# Side-chain swaps in a minibinder against a plant autophagy-related protein

## The starting design

The target is an autophagy-related protein from the Pentapetalae, and the binder is a 90-residue miniprotein.

Target: MGKSTAFKDTFTFEERCQESQDIIARYPDRLPVVVERYTKTDLPEMEKKKYLVPRDMSIGQFIHILSSRLHLSPGKALFIFVQNTLPQTSSLIESVYESFKDEDGFLYMCYSSEKTFGNMNGLSASC

Starting binder: NEDYHPDYDVPTYKDISNPEGFEEFIKFQHKMILFYLFYQYLTKIGPISEEEMFKQFRALFKKNGVTDEKTIKEAFERLKKIIAENKKNQ

Backbone model:
């Protein structure tokens, strides 16, 4: 009996709401972010999907950290999509969170490489 | 305590490379965003000659502050490889 790997398919809306509320209350200087692999990417799976990201961390800083978690070589592209858009690297996580957070209180991101550009154009960036 | 959770990855500013390495990473991200935007544009307008494609690619990069010719040419070769790979898929 198979289970989806997507975070939304693993937990109910109520469970996700409760978790995000608890996390924000316990870690007020951080925000809960779910980072998932685009299914058609050649990039490896991240060890963890859930992140507690400092509110004042920039998108660029966070992508840099994610690149390190994936052990990507210098010059390997890492694209982070939020609702099918590429956020500006200068934007703060808290600004992106307030604009794009899901109703369940999590911010969802999807990652891919440049080798999947053709596939991304014909598909939503949903993971 | 704030740097740990059993189920979450907890990024800290200690995870960022030195300032020079980070600045180079940001410059690279900017070029890759321009590259992505140009690729999307090509999918909208359909096929054009390689010469016209390079002319427009170069103009976009220069307009957005990427003026080094070697850098532009290397990125263009990367684009051509991606286009060739996508043709094999279809």
């Amino acid at each position: 009996m198979g289970k989806s790997t997507a975070f939304k398919d693993t937990f109910t809306f109520e469970e996700r709401c409760q978790e995000s509320q608890d996390i924000i209350a316990r870690y007020p200087d951080r925000l809960p972010v779910v980072v998932e692999r685009y299914t058609k990417t050649d990039l490896p799976e991240m060890e963890k999907k859930k992140y507690l990201v400092p509110r004042d961390m920039s998108i660029g800083q966070f992508i840099h950290i994610l690149s390190s978690r994936l052990h990507l070589s210098p010059g390997k592209a890492l694209f982070i999509f939020v609702q099918n858009t590429l956020p500006q690297t200068s934007s703060l996580i808290e600004s992106v969170y307030e604009s794009f957070k899901d109703e369940d209180g999590f911010l969802y991101m999807c990652y891919s490489s440049e080798k999947t550009f053709g596939n991304m154009n014909g598909l939503s960036a949903s993971c | 305590n704030e740097d740990y959770h059993p189920d979450y990855d907890v990024p800290t500013y200690k995870d960022i490379s030195n300032p020079e390495g980070f600045e180079e990473f940001i410059k690279f991200q900017h070029k890759m965003i321009l590259f992505y935007l140009f690729y999307q544009y090509l999918t909208k307008i359909g096929p054009i000659s390689e010469e016209e494609m390079f002319k427009q690619f170069r103009a976009l990069f220069k307009k957005n502050g990427v003026t080094d010719e070697k850098t532009i040419k290397e990125a263009f070769e990367r684009l051509k490889k991606i286009i060739a790979e996508n043709k094999k898929n279809q």

Nothing here is measured in the lab: all structures and outcomes come from prediction.

The binder's N-terminal loop stretches across the target. Its Tyr8 sits among target Ile23, Lys50, Tyr51, Leu52 and Phe106 and hydrogen-bonds to Glu19, while binder Asp9 pairs with the backbone of target Lys50 and Leu52. The binder's first helix runs from the target helix bearing His64 toward target Phe117, and its third helix reaches target Glu114.

Each variant is compared with the baseline, the best design so far.

## Pro11Ala

The modelled interface holds level, and the baseline stays. Binder Pro11 packs against target Tyr51, Phe62 and Ile65. Alanine keeps only Phe62 among these, but retains the backbone hydrogen bond to target Arg30 and adds one to Leu52. Unlike proline, it has a backbone NH to donate, which may offset the lost packing.

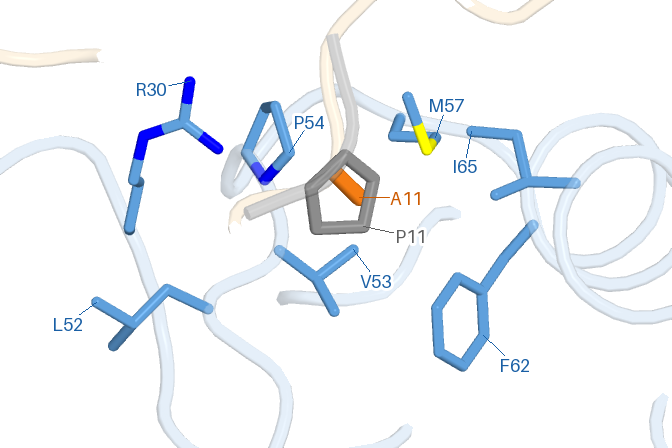
Pro11Ala near target Arg30, Leu52 and Phe62, with the old side chain gray, the new one orange and target residues blue. Throughout, dashed lines are the polar contacts of just the one model drawn; a bond that most other predictions lack is treated as absent in the text.

## Tyr39Phe

The calculation shows no real preference, so tyrosine remains. Either ring at this first-helix position lies against target Phe117, suggesting that the hydroxyl adds little.

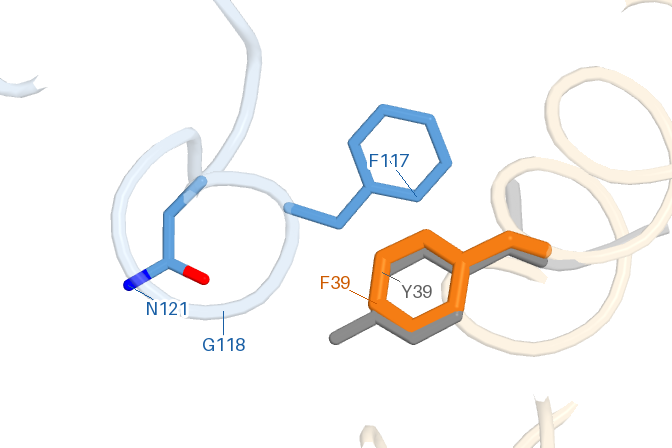
Tyr39Phe beside target Phe117, Gly118 and Asn121.

## Asp9Ser + Phe22Val + Met32Gln

The modelled interface is essentially unchanged, and the swaps are set aside. Binder Ser9 preserves the backbone pairing and trades aspartate's salt bridge with target Arg69 for a hydrogen bond. In the first helix, Val22 keeps target His64 but gives up Gly60 and Gln61, while Gln32 still covers target Ala77 and Phe79. New packing elsewhere, including binder Leu37 on target Leu86, may balance the losses.

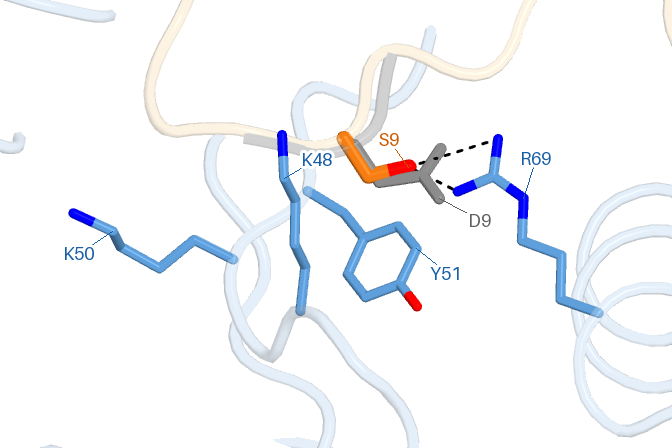
Asp9Ser with target Lys48, Lys50, Tyr51 and Arg69.

## Tyr8Lys + Pro11Tyr + Asp15Trp

This combination is disfavored by the calculation and is dropped. The pose shifts: binder Lys8 loses tyrosine's whole pocket and ends up near target Arg26, a like charge. Binder Tyr11 takes over the backbone pairing that Asp9 made, as though the loop has slipped along the target strand. Binder Trp15 packs on target Met57, Gln61, His64 and Ile65 but cannot keep aspartate's salt bridge to Arg69. Losing the Tyr8 anchor is a plausible cause, though the swaps are not tested separately.

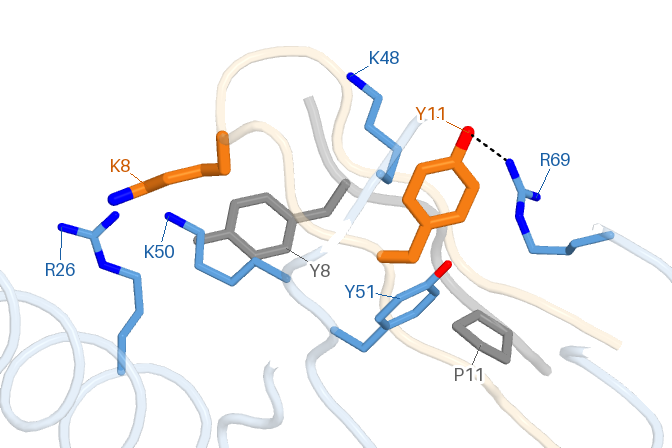
Pro11Tyr and Tyr8Lys near target Arg26, Lys50, Tyr51 and Arg69, with the old binder laid onto the new pose.

## Pro11Ala + Phe22Leu + Asn86Ser

The result is about even with the baseline, which stands. Binder Ala11 again exchanges packing for a backbone bond to target Leu52. Leu22 keeps target Gln61 and His64 but not Gly60, and binder position 86 only grazes target Gly118 with either side chain. As with valine, position 22 appears to manage without a ring.

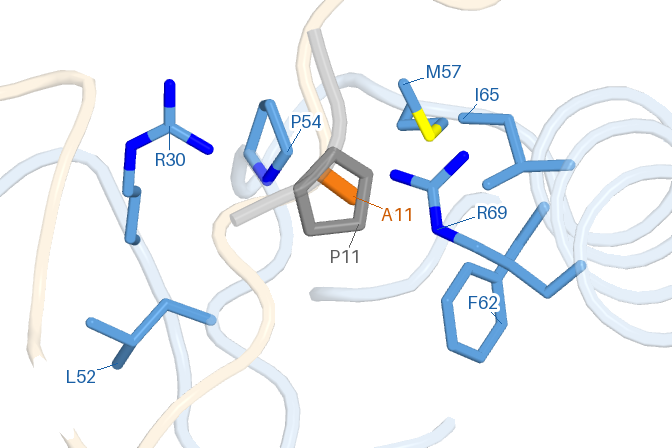
Pro11Ala with target Arg30, Leu52, Phe62 and Ile65.

## Tyr13Glu

The modelled interface neither improves nor deteriorates, and Tyr13 stays. This binder loop residue packs on target Pro54, Met57 and Gln61 and hydrogen-bonds to Asp56 and the Met57 backbone. Glutamate makes no lasting contact, while binder Val10 gains packing on target Leu52. The contacts do not explain why so large a loss costs so little.

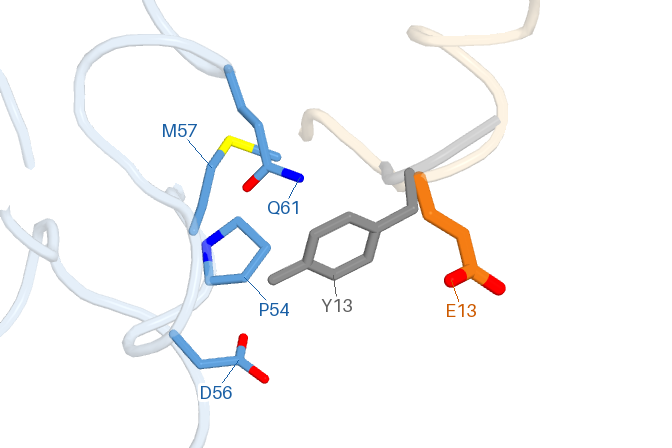
Tyr13Glu near target Pro54, Asp56, Met57 and Gln61.

## Pro6Asp + Ile16Leu + Phe28Gly

Here the modelled interface deteriorates, and the variant is discarded. In the binder loop, Asp6 keeps the backbone bond to target Lys48, and Leu16 keeps the packing on target Gln61, His64 and Ile65. Gly28 loses phenylalanine's hold on target Gly75, Lys76 and Ala77. Glycine also tends to destabilize helices, making it the likeliest culprit. However, the N-terminus rearranges too, with binder Asp3 losing its salt bridge to target Arg30, so the cause is uncertain.

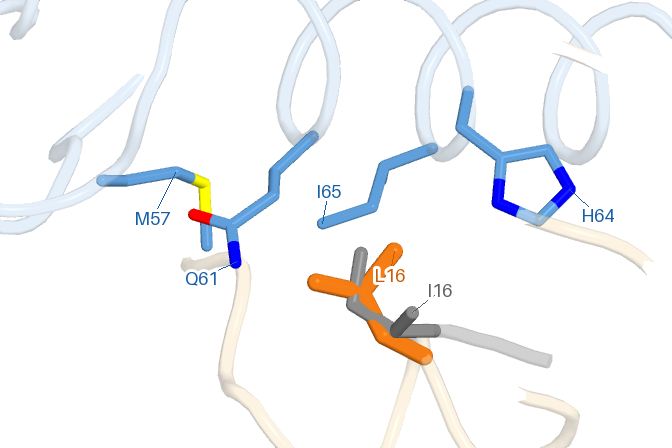
Ile16Leu beside target Met57, Gln61, His64 and Ile65.

## Leu79Phe

The modelled interface improves, and this variant becomes the baseline. Neither side chain at this position in the binder's third helix touches the target consistently. Further along, binder Asn86 gains a hydrogen bond to the backbone of target Glu114 and packs on Lys115. The larger ring may therefore act indirectly, by adjusting how the helix sits.

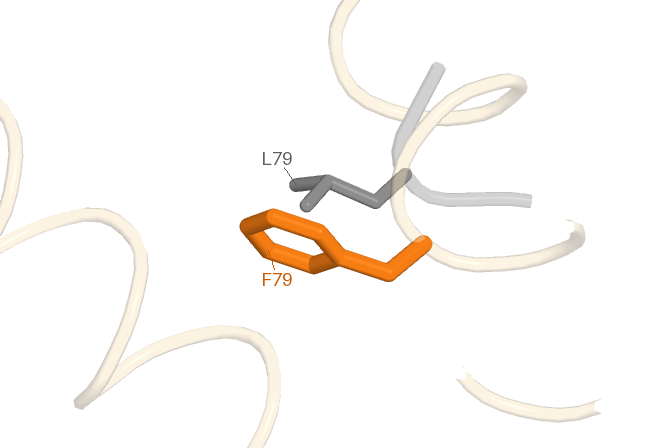
Leu79Phe, with no target residue close enough to be drawn.

## Ile16Val + Ser17Ala + Leu42Ile

Little changes in the calculation, and the Leu79Phe baseline holds. The shorter binder Val16 keeps target Gln61 and Ile65 but no longer reaches His64. Ala17 packs on that histidine in place of serine's side-chain hydrogen bond and preserves the backbone bond. Binder position 42 has no stable target contact before or after. Small nonpolar residues seem adequate at the end of the loop.

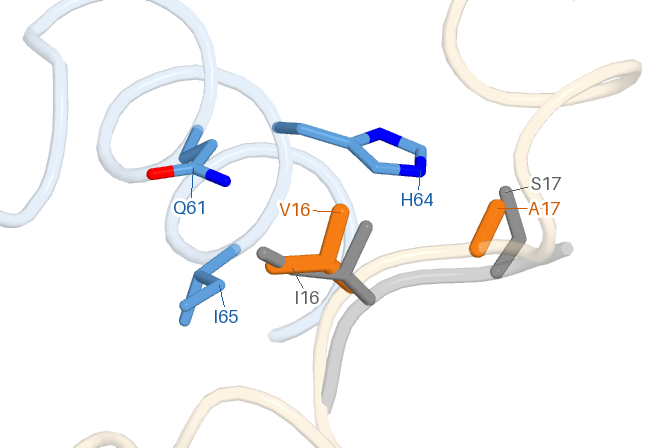
Ile16Val and Ser17Ala against target Gln61, His64 and Ile65.

## Tyr39Phe on the Leu79Phe baseline

Again the swap is neutral in the calculation and is not kept. Both rings pack on target Phe117 and Gly118. Binder Arg78 loses its hydrogen bond to the backbone of target Gly75, at no evident cost.

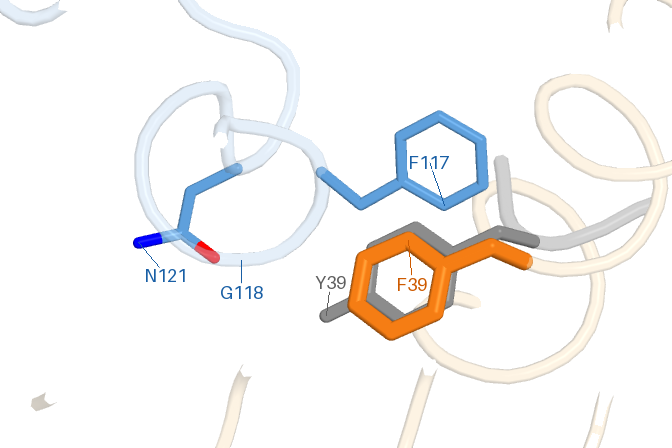
Tyr39Phe near target Phe117, Gly118 and Asn121.

## Phe25Leu

Leucine is disfavored by the calculation, so phenylalanine stays. From the first helix, binder Phe25 spans target Ile63, His64 and Ser67, whereas leucine reaches only His64. Binder Ser17 also loses its hydrogen bonds to that histidine, and binder Gln29 picks up Ile63 without making good the loss. The broad ring probably both covers the target helix and steadies the neighboring binder loop.

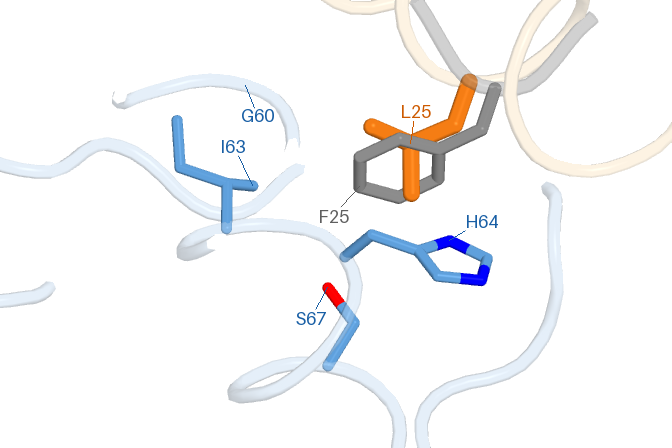
Phe25Leu against target Gly60, Ile63, His64 and Ser67.

## Gln40Arg

The modelled interface stays about level, leaving the baseline in place. Binder Gln40, in the first helix, only brushes target Phe117 and Asn121. Arginine forms a hydrogen bond to Asn121, but such a bond at the rim probably gains little over bonding to water.

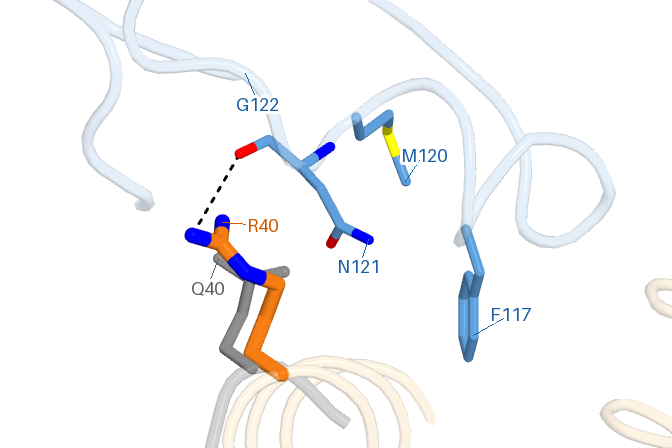
Gln40Arg near target Phe117, Met120 and Asn121.

## Arg78Glu

Reversing this charge makes no appreciable difference to the calculation, and arginine is retained. In this baseline, binder Arg78 reaches from the third helix to the backbone of target Gly75, while glutamate finds no regular partner. That hydrogen bond appears dispensable.

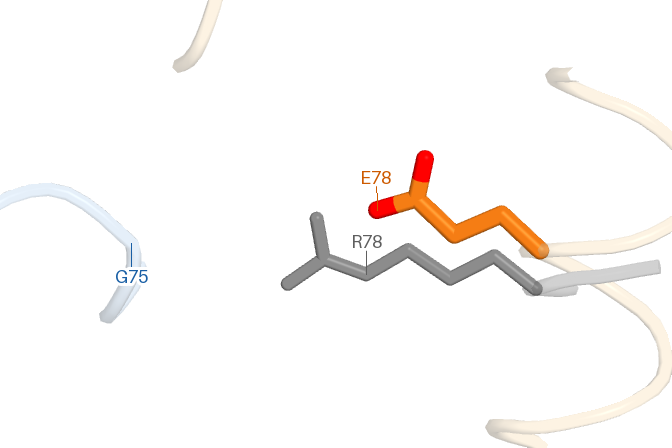
Arg78Glu near target Gly75.

## Tyr13Trp

The calculation rates this about the same as the baseline, which carries on. Binder Trp13 packs on target Asp56, Met57 and Gln61 but lacks tyrosine's hydrogen bonds. Taken with the glutamate result, this suggests a permissive position despite tyrosine's extensive contacts.

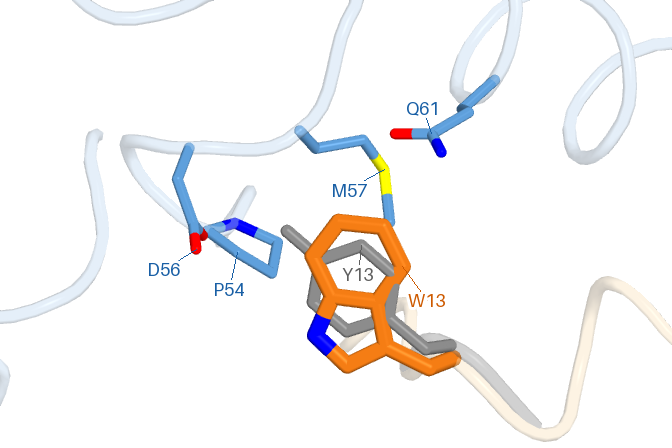
Tyr13Trp beside target Pro54, Asp56, Met57 and Gln61.

## Ile26Leu + Phe35Met + Tyr39Phe

This set is favored by the calculation and joins Leu79Phe in a new baseline. All three first-helix positions keep their target partners: Leu26 on Gly60, Met35 on Phe117, and Phe39 on Phe117 and Gly118. Binder Arg78 regains a salt bridge to target Glu114 seen in the starting design, while binder Tyr13 and Phe25 shed a little contact. Leucine suits helices and flexible methionine can mold around a ring, so a better fit is plausible, but the contacts do not clearly explain the gain.

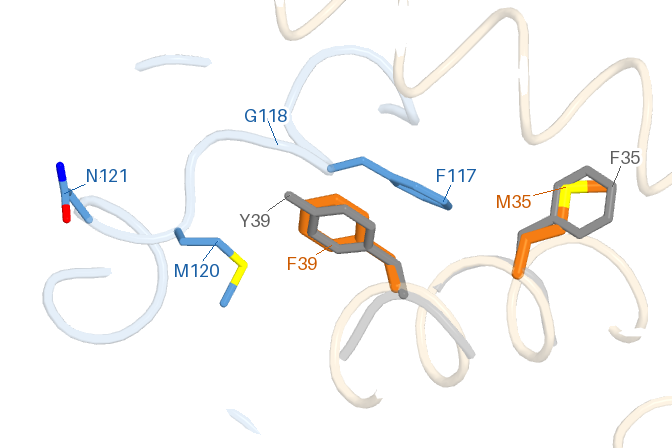
Tyr39Phe and Phe35Met around target Phe117, Gly118 and Met120.

## Tyr36Phe

No clear change appears in the modelled interface, and Tyr36 is kept. Either ring extends from the binder's first helix into a hydrophobic patch of target Phe79, Phe81, Leu86 and Phe117, with phenylalanine also touching Met120. The ring seems to do the work without needing a hydroxyl.

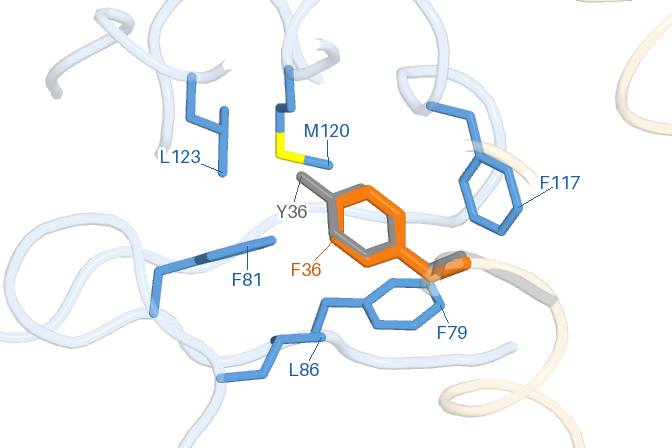
Tyr36Phe among target Phe79, Phe81, Leu86, Phe117 and Met120.

## Asp7Asn

The calculation is indifferent, so aspartate stays. Binder loop position 7 only skims target Lys48 and Lys50 with either residue. Without a close salt bridge, removing the negative charge presumably costs little.

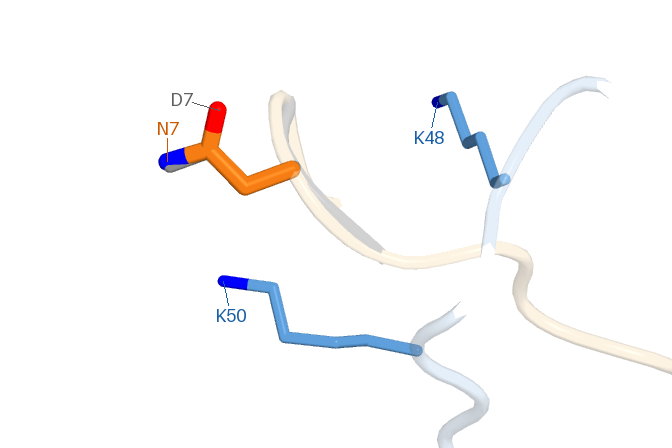
Asp7Asn near target Lys48 and Lys50.

## Phe39Tyr

Restoring the hydroxyl leaves the modelled interface much as it is, and the baseline keeps Phe39. Packing on target Phe117 and Gly118 is unchanged. Since these rings are interchangeable on every baseline tested, the earlier joint gain probably comes from Ile26Leu, Phe35Met or both.

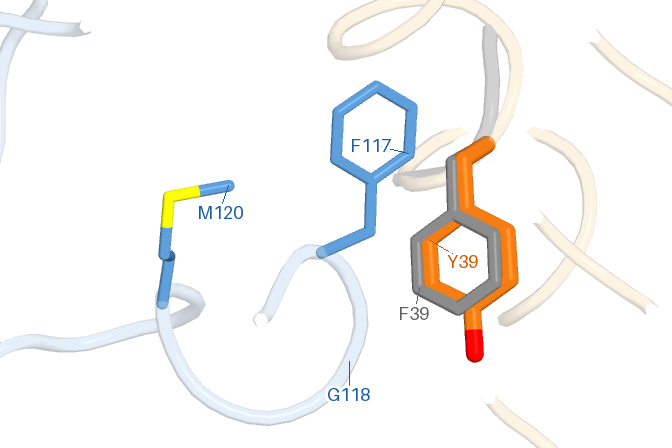
Phe39Tyr beside target Phe117, Gly118 and Met120.

## The best design

The best design carries Ile26Leu + Phe35Met + Tyr39Phe + Leu79Phe. Its modelled interface is confidently predicted and greatly improved over the start. In this model, binder Phe79 and Ile82 also reach target Phe117, joining Met35, Tyr36 and Phe39 around it.

Final binder: NEDYHPDYDVPTYKDISNPEGFEEFLKFQHKMILMYLFFQYLTKIGPISEEEMFKQFRALFKKNGVTDEKTIKEAFERFKKIIAENKKNQ

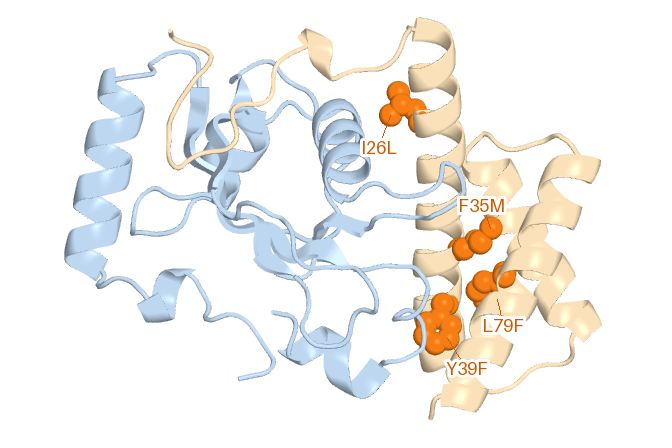
The whole final complex, with the target pale blue, the binder pale orange and side chains that differ from the start as orange spheres.

## What this target wants

The predictions favor an extended binder loop paired with the backbone of target Lys50 and Leu52, with an aromatic residue at binder position 8 in the pocket by target Ile23 and Phe106. They also favor a large ring at binder position 25 against target Ile63 and His64, and probably another at 28 against target Gly75 to Ala77. The evidence for positions 8 and 28 comes only from combined swaps.

Around target Phe117, the calculation prefers a hydrophobic cluster: phenylalanine at binder position 79, and either tyrosine or phenylalanine at 36 and 39. Methionine at 35 and leucine at 26 are favored as part of a set. Binder positions 7, 11, 13, 40 and 78 tolerate some individual changes, and adding or removing hydrogen bonds at the rim has little predicted effect.

The changes to avoid, by these predictions, are shrinking binder Phe25 to leucine and combinations that put lysine in place of Tyr8 or glycine in place of Phe28.